Fitting a nanobody to a Desulfobacter Nif11 domain-containing protein

How does a binder grip a helical surface that mixes charged and oily side chains? This site on a Nif11 domain-containing protein from Desulfobacter presents glutamates and arginines among aromatic and aliphatic residues. Covering nonpolar atoms is generally favourable, but taking water from a charge has a cost that new interactions must repay.

Target sequence: MTIQNAINFIRQAQHDNDFRSKLVKADTSQIRQEILDQNDLIFTPEEFEEAYSLTLFKCQHQENADALMAFRMWWIMLYRSPDSGVTSP

Starting nanobody: QVQLVESGGGVVQAGGSLRLSCAASGSGYRIITVAWYRQAPGNVRRLVAAIISSTGRANYEDSVRGRFTISRDNAENTVSLQMNSLKPEDTAIYYCNVVAQHRNTDGLEDSWGQGTQVTVSS

Co-folded model of the target and the binder:
């Protein structure tokens, strides 16, 4: 677990639709963690938020900052995972 | 859900100072990060400053570095933004944002305050 892993996750997941799709399709948080572990992308919530803030402040273009903020919202949504939604397997 | 109350906004002349406060209430969670965003009329919210609870590291937008200081009182669950040398371009609604983790479920949530207006007149 490192801040560098969180930075790598942000970089990879923003630009890899297939990787994001695998994370969304994971049936449990444990499967999601296994996917991350297999890719050497284990990080803590603090490491993600620090990586996000550092990356966001370095954006020089509004479009890149907007995309990163939307990505963070997507990531937090995965951790909220509905526990009783009709689309759950 | 964490409840947030912002305070400290107002109208000030350019070169002046304001101190914003954000008080969090609720139990059964740990704070991951606290941040201030601002939104000028016709624009989207932008990150201004953030502090990571576990490390105490603070990071700032380039335009406010050296003028603004974010700090956290862990005993009070209060975060402050000291804004010095204010400029008209700092005029915006300022929002407190908290990311917290529930101790029982490890679930994440983000919470937003209602916003406080800061107006800097020339």
């Amino acid at each position: 677990m490192t801040i560098q892993n969180a930075i790598n996750f942000i970089r990879q997941a923003q630009h890899d639709n297939d990787f994001r799709s695998k994370l969304v399709k994971a049936d449990t948080s444990q499967i999601r963690q296994e996917i991350l572990d297999q890719n050497d992308l284990i990080f803590t919530p603090e490491e993600f938020e620090e990586a996000y803030s550092l990356t966001l402040f370095k954006c020089q273009h509004q479009e890149n900052a907007d995309a990163l903020m939307a990505f963070r919202m997507w990531w937090i949504m995965l951790y909220r995972s509905p526990d009783s939604g009709v689309t759950s397997p | 859900q964490v409840q947030l109350v912002e305070s400290g906004g107002g109208v000030v002349q350019a070169g002046g100072s304001l101190r914003l406060s954000c008080a969090a209430s609720g139990s059964g969670y740990r704070i991951i990060t606290v941040a201030w965003y601002r939104q000028a009329p016709g624009n989207v919210r932008r990150l201004v400053a953030a502090i990571i609870s576990s490390t105490g590291r603070a990071n700032y937008e380039d335009s406010v570095r050296g003028r603004f200081t974010i700090s956290r009182d862990n005993a009070e669950n209060t975060v402050s933004l000291q804004m010095n040398s204010l400029k008209p371009e700092d005029t915006a609604i300022y929002y407190c944002n908290v990311v917290a983790q529930h101790r029982n479920t490890d679930g994440l949530e983000d919470s937003w305050g209602q916003g406080t207006q800061v107006t800097v007149s020339s």

All structures and outcomes here come from computed predictions rather than measurements. Residues are numbered sequentially along each chain, not by an antibody scheme. Every mutation is in the binder, and each candidate is built from and compared with the baseline, the best design so far.

1. Binder L108, in CDR3, rests against target P45 and Y79. Does predicted binding rise after L108F? No, it falls. Phenylalanine keeps both partners and adds a backbone hydrogen bond to target R80, while binder D110 gains a salt bridge to target R72. These gains do not explain the decline.

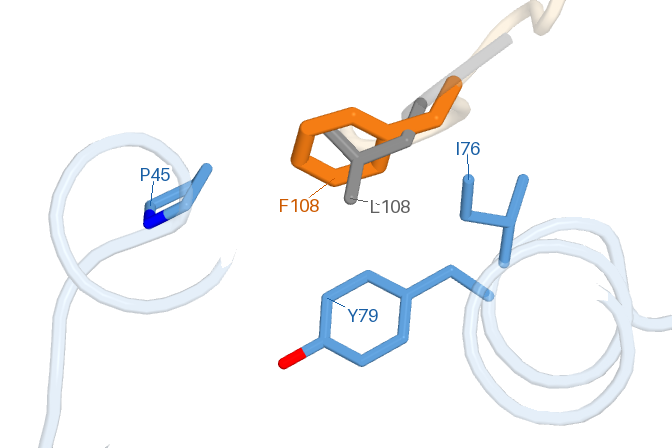
L108F beside target P45, I76 and Y79, with the old side chain gray, the new one orange and target residues blue. The close-ups each come from a single predicted structure, whose polar contacts are dashed; the text follows the consensus of the predictions, so the two can differ.

2. Does L108A, which shortens the same leucine lying on target P45 and Y79, hurt or help modelled binding? It hurts greatly. Alanine still meets Y79 but no longer reaches P45, suggesting that this position needs enough nonpolar bulk to span both.

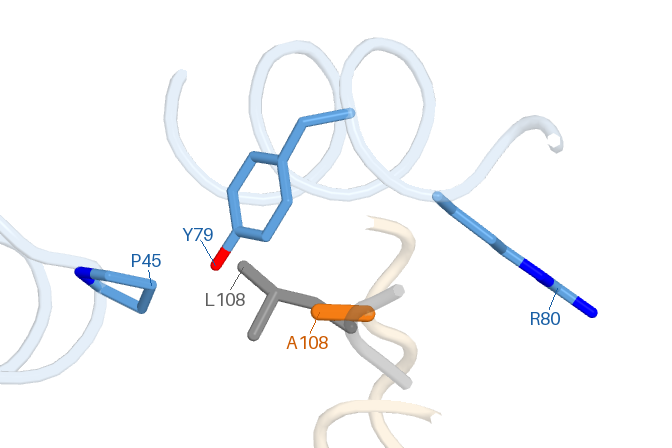
L108A with target P45, Y79 and R80.

3. Binder R30, in CDR1, forms a salt bridge with target E46. Does the R30K candidate retain, exceed or fall short of the baseline's predicted binding? It roughly retains it. Lysine only grazes E46, so that bridge may contribute little here. The baseline keeps arginine.

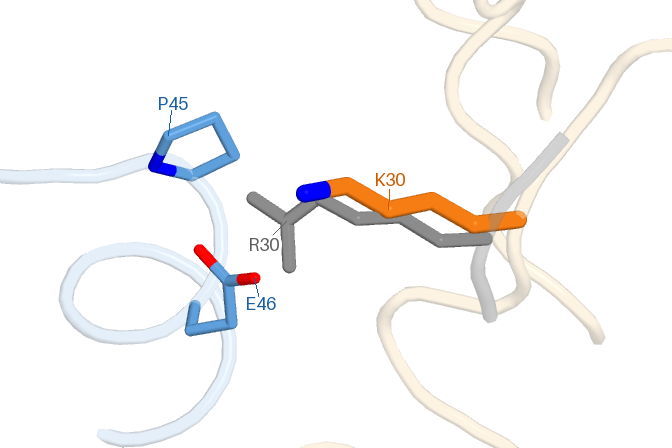
R30K with target P45 and E46.

4. In CDR3, binder V99 lies against target E49, D106 brushes target Y79, and L108 covers target P45 and Y79. Do V99P, D106Y and L108F together bring stronger computed binding? No, it weakens sharply. The candidate cannot be placed reliably on the target. Proline may disturb the backbone, but the combination hides each mutation's share.

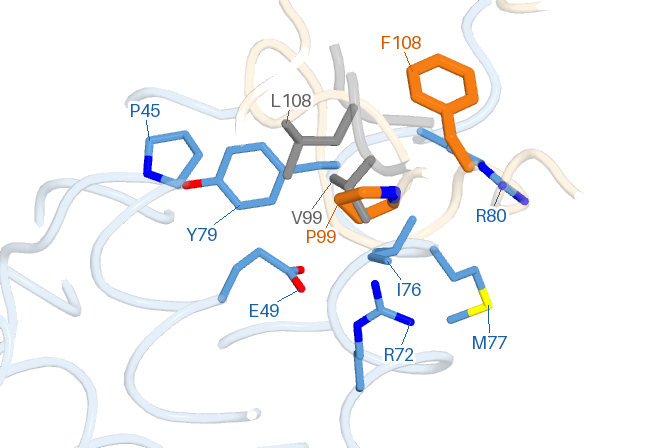
L108F and V99P laid onto the earlier design's pose, near target P45, E49, I76 and Y79.

5. Binder I52, in CDR2, sits against target E46, E49 and E50. In CDR3, N97 hydrogen-bonds to target R72 and D106 skims target Y79. What's the verdict on I52R, N97E and D106Y? Very unfavourable, with much weaker predicted binding. No dependable binding geometry emerges, so contacts cannot explain the loss, even though the new charges look complementary to their target neighbours.

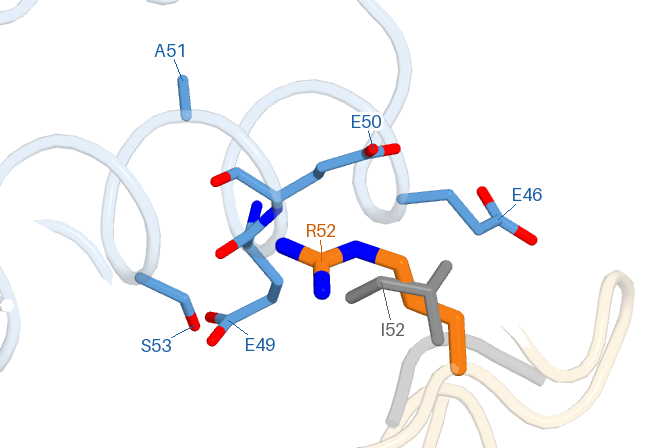
I52R laid onto the earlier design's pose, near target E46, E49 and E50.

6. Binder Q101, in CDR3, makes only glancing contact with target P45. Does expected binding rise after Q101L? No, it falls. Leucine finds no lasting partner on the target, although binder D110 gains a salt bridge to target R72. An oily side chain with nothing to cover may suit this loop less well than glutamine.

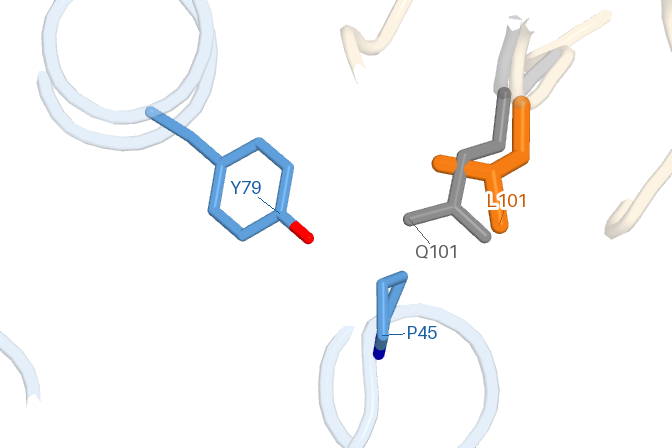
Q101L with target P45 and Y79.

7. Binder D106, in CDR3, scarcely reaches target Y79. Does D106G hurt or help predicted binding? It helps, and this candidate becomes the baseline. Glycine has no persistent target contact, so the benefit is probably indirect, perhaps from removing a charge or letting the loop turn more easily.

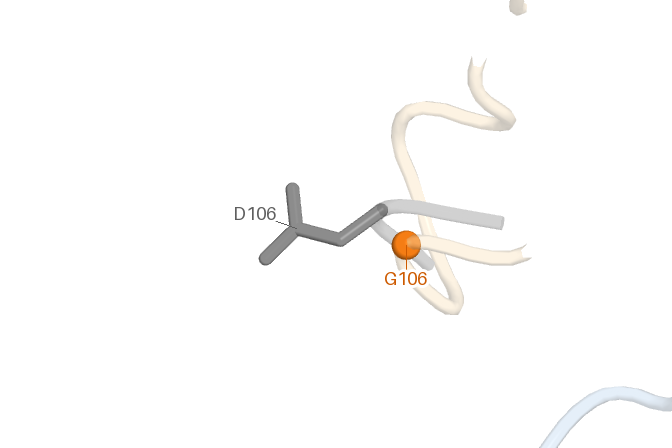
D106G, with no target residue close enough to be drawn.

8. Binder T33 in CDR1 leans on target E49, R57 in CDR2 lies along and salt-bridges target E50, and A100 in CDR3 has no regular target partner. Does a candidate with T33S, R57K and A100S retain, exceed or fall short of the baseline's modelled binding? It exceeds it, and all three mutations carry forward. S33 stays against E49 and adds a hydrogen bond to it, K57 preserves the E50 interactions, and S100 remains unengaged. The new bond is a plausible contributor, but no mutation is tested alone.

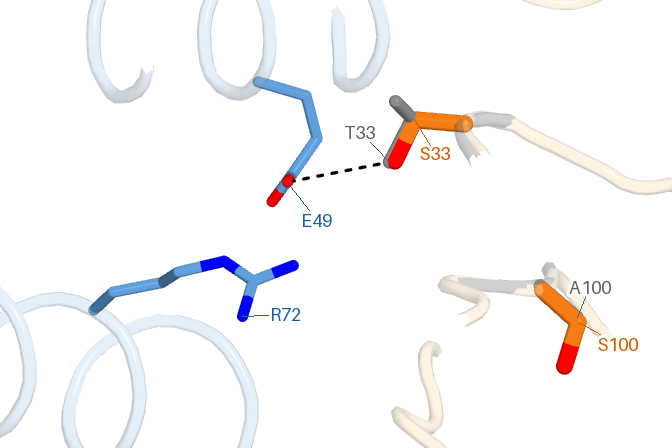
T33S and A100S with target E49 and R72.

9. In CDR2, binder S54 grazes target E46 and N59 rests on target L54, while E109 in CDR3 brushes target I76. Do S54H, N59D and E109Y bring stronger predicted binding? No, it becomes far weaker. The complex has no trustworthy arrangement. Placing aspartate against a leucine could be costly, but either of the other mutations could be responsible.

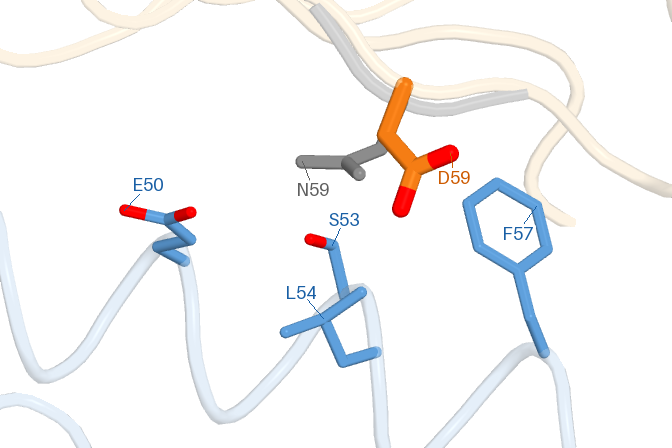
N59D laid onto the earlier design's pose, near target E50, S53, L54 and F57.

10. Binder I52 lies across target E46, E49 and E50. What's the verdict on I52R alone? Strongly unfavourable, with far weaker computed binding. Arginine still meets E46 and E50 and forms a salt bridge with the latter, but it loses E49, and binder S33 loses its hydrogen bond to that residue. Compact packing seems to matter more here than an added opposite charge.

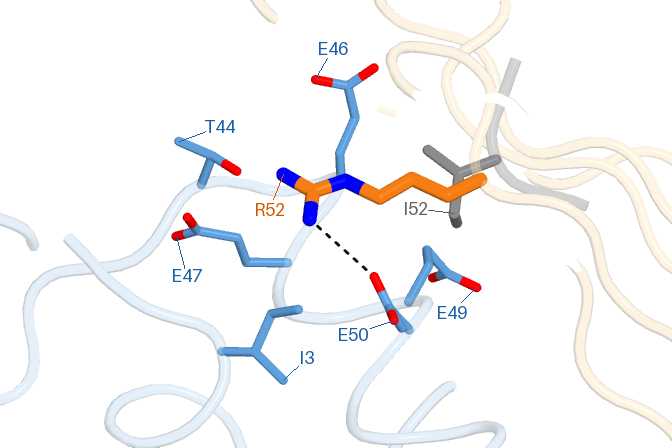
I52R with target E46, E47, E49 and E50.

11. Binder Q101 still only skims target P45. Does predicted binding rise after Q101I? No, it drops. Like leucine before it, isoleucine makes no sustained target contact. Both results suggest a preference for the polar glutamine, though the contacts do not show why.

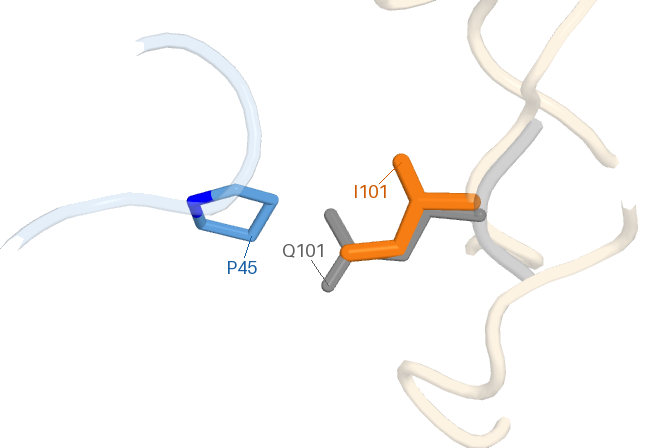
Q101I with target P45.

12. Binder I32, in CDR1, nestles against target P45 and E46. Does I32N hurt or help expected binding? It hurts badly, and the binder's placement becomes uncertain. Asparagine's polar amide is probably a poor substitute for a hydrocarbon against the proline ring.

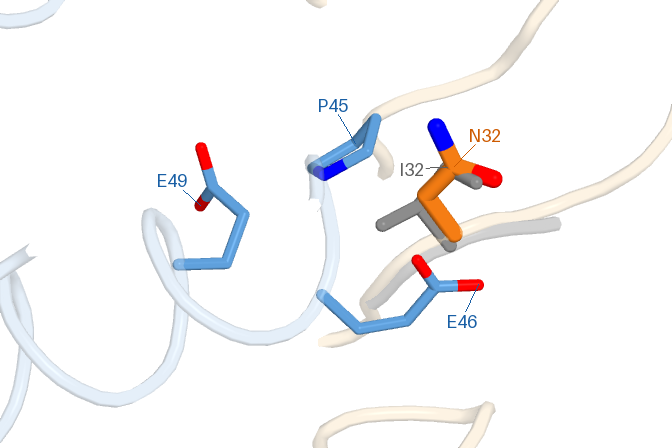
I32N laid onto the earlier design's pose, near target P45, E46 and E49.

13. Binder N104, in CDR3, has no consistent target contact. Does the N104R candidate retain, exceed or fall short of the baseline's predicted binding? It retains about the same level. Arginine finds no stable partner either, which probably explains the tolerance. The mutation is not kept.

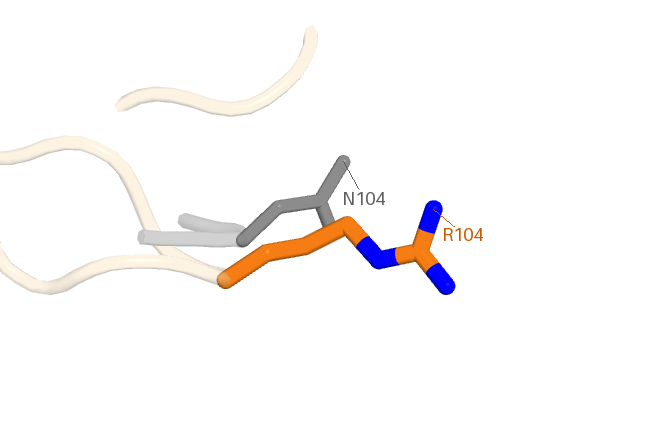
N104R, with no target residue near enough to be shown.

14. Does I32L, which replaces the isoleucine against target P45 and E46 with its isomer, bring stronger modelled binding? No, it weakens. Leucine touches the same residues, so the partners alone do not explain the loss. Isoleucine's branching near the backbone may give a closer fit.

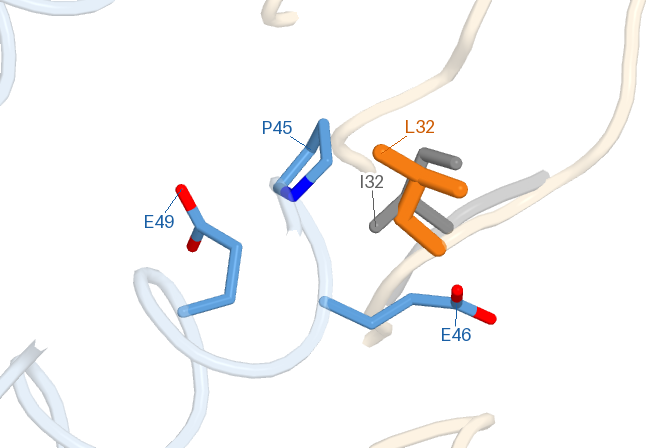
I32L with target P45, E46 and E49.

15. Binder V99, in CDR3, sits against target E49. What's the verdict on V99L? Favourable: predicted binding improves, and this candidate becomes the baseline. Leucine keeps E49 and also reaches target I76, while binder framework residue R46 gains a hydrogen bond to target Q62. The longer side chain probably fills space that valine leaves open.

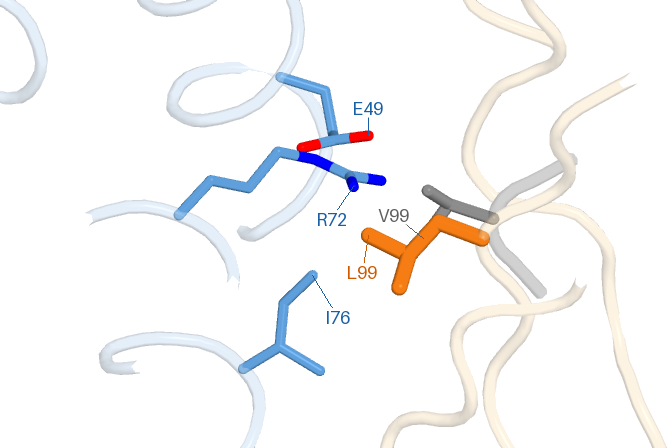
V99L with target E49, R72 and I76.

16. In CDR3, binder L99 spans target E49 and I76, H102 has no lasting target contact, and G107 just meets target Y79. Does computed binding rise after L99V, H102N and G107R? No, it falls steeply. V99 loses I76, N102 stays unengaged, and R107 lies against target R80. Binder L108 also loses the baseline's backbone-to-backbone hydrogen bond with target Y79. Reversing V99L probably accounts for some of the loss, and replacing glycine may reshape the loop.

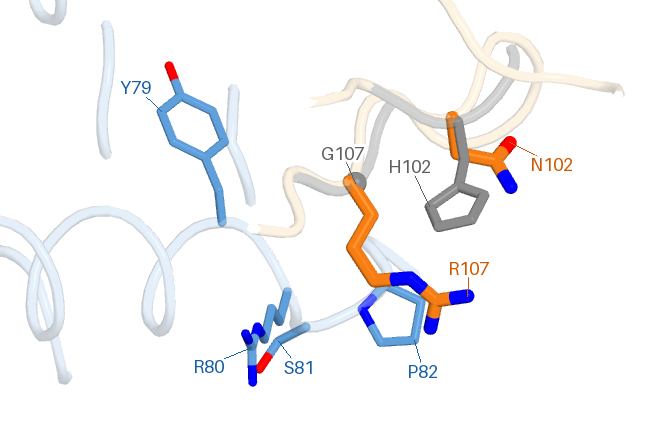
G107R and H102N with target Y79, R80, S81 and P82.

17. Binder R30 salt-bridges target E46, L108 covers target P45 and Y79 and bonds to the latter's backbone, and D110 in CDR3 salt-bridges target R72 while touching target I76. Do R30K, L108Y and D110E hurt or help predicted binding? They hurt severely. The salt bridges and backbone bond survive, but I76 now meets Y108 in place of residue 110. Since R30K was neutral earlier and L108F unfavourable, the aromatic ring is a suspect, although the longer E110 may also matter.

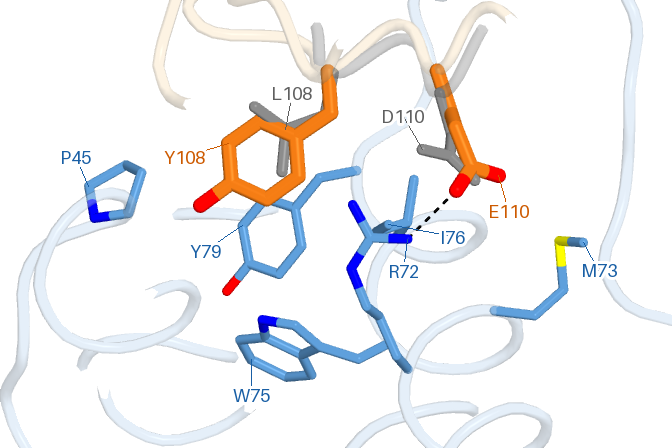
L108Y and D110E with target P45, R72, I76 and Y79.

18. Binder S33 touches and hydrogen-bonds to target E49. Does the S33R candidate retain, exceed or fall short of the baseline's expected binding? It falls short. Arginine salt-bridges target E49, lies against target Y52 and hydrogen-bonds to target S53, but it approaches the like charge of target R72. Binder Y37 and N97 lose their hydrogen bonds to target Y52 and R72, respectively, and binder L108 leaves target P45. Crowding and repulsion probably outweigh the gains.

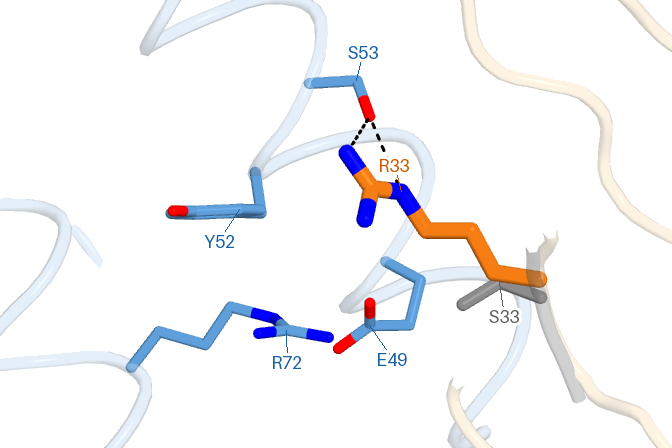
S33R with target E49, Y52, S53 and R72.

The best design overall comes from candidate 15 and carries T33S, R57K, V99L, A100S and D106G. It is predicted to bind far better than the starting nanobody, and its interface is modelled with confidence.

Final sequence: QVQLVESGGGVVQAGGSLRLSCAASGSGYRIISVAWYRQAPGNVRRLVAAIISSTGKANYEDSVRGRFTISRDNAENTVSLQMNSLKPEDTAIYYCNVLSQHRNTGGLEDSWGQGTQVTVSS

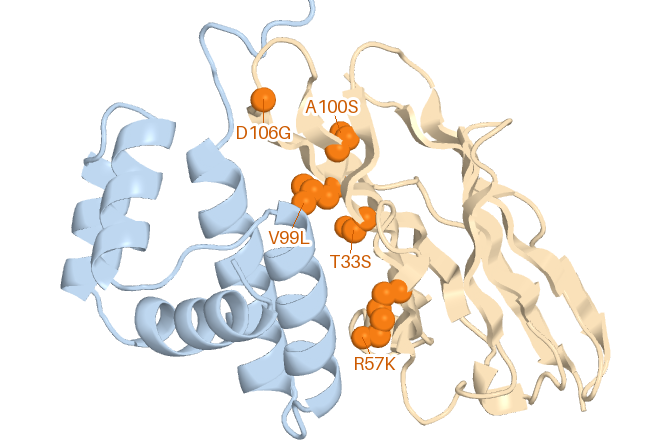
The final complex, with the target pale blue, the binder pale orange and side chains that differ from the start as orange spheres.

What does this target want from a binder? The predictions favour well-fitted aliphatic side chains, even beside glutamates: binder I32 on target P45 and E46, I52 across target E46, E49 and E50, L99 between target E49 and I76, and L108 on target P45 and Y79. The binder's framework extends the interface, with L47 on target S53, L56 and F57 and Y37 bonded to target Y52, though neither position is varied.

Around this packing, the favoured model pairs binder S33 with target E49, and binder N97 and D110 with target R72. Positive residues at binder positions 30 and 57 face target E46 and E50, and either arginine or lysine appears acceptable. Within CDR3, the predictions prefer glycine to aspartate at 106, and glutamine to leucine or isoleucine at 101.

They argue against arginine at binder positions 33 and 52, asparagine or even leucine at 32, and alanine or an aromatic ring at 108. At this site, an added salt bridge is not predicted to pay when it displaces existing packing and hydrogen bonds.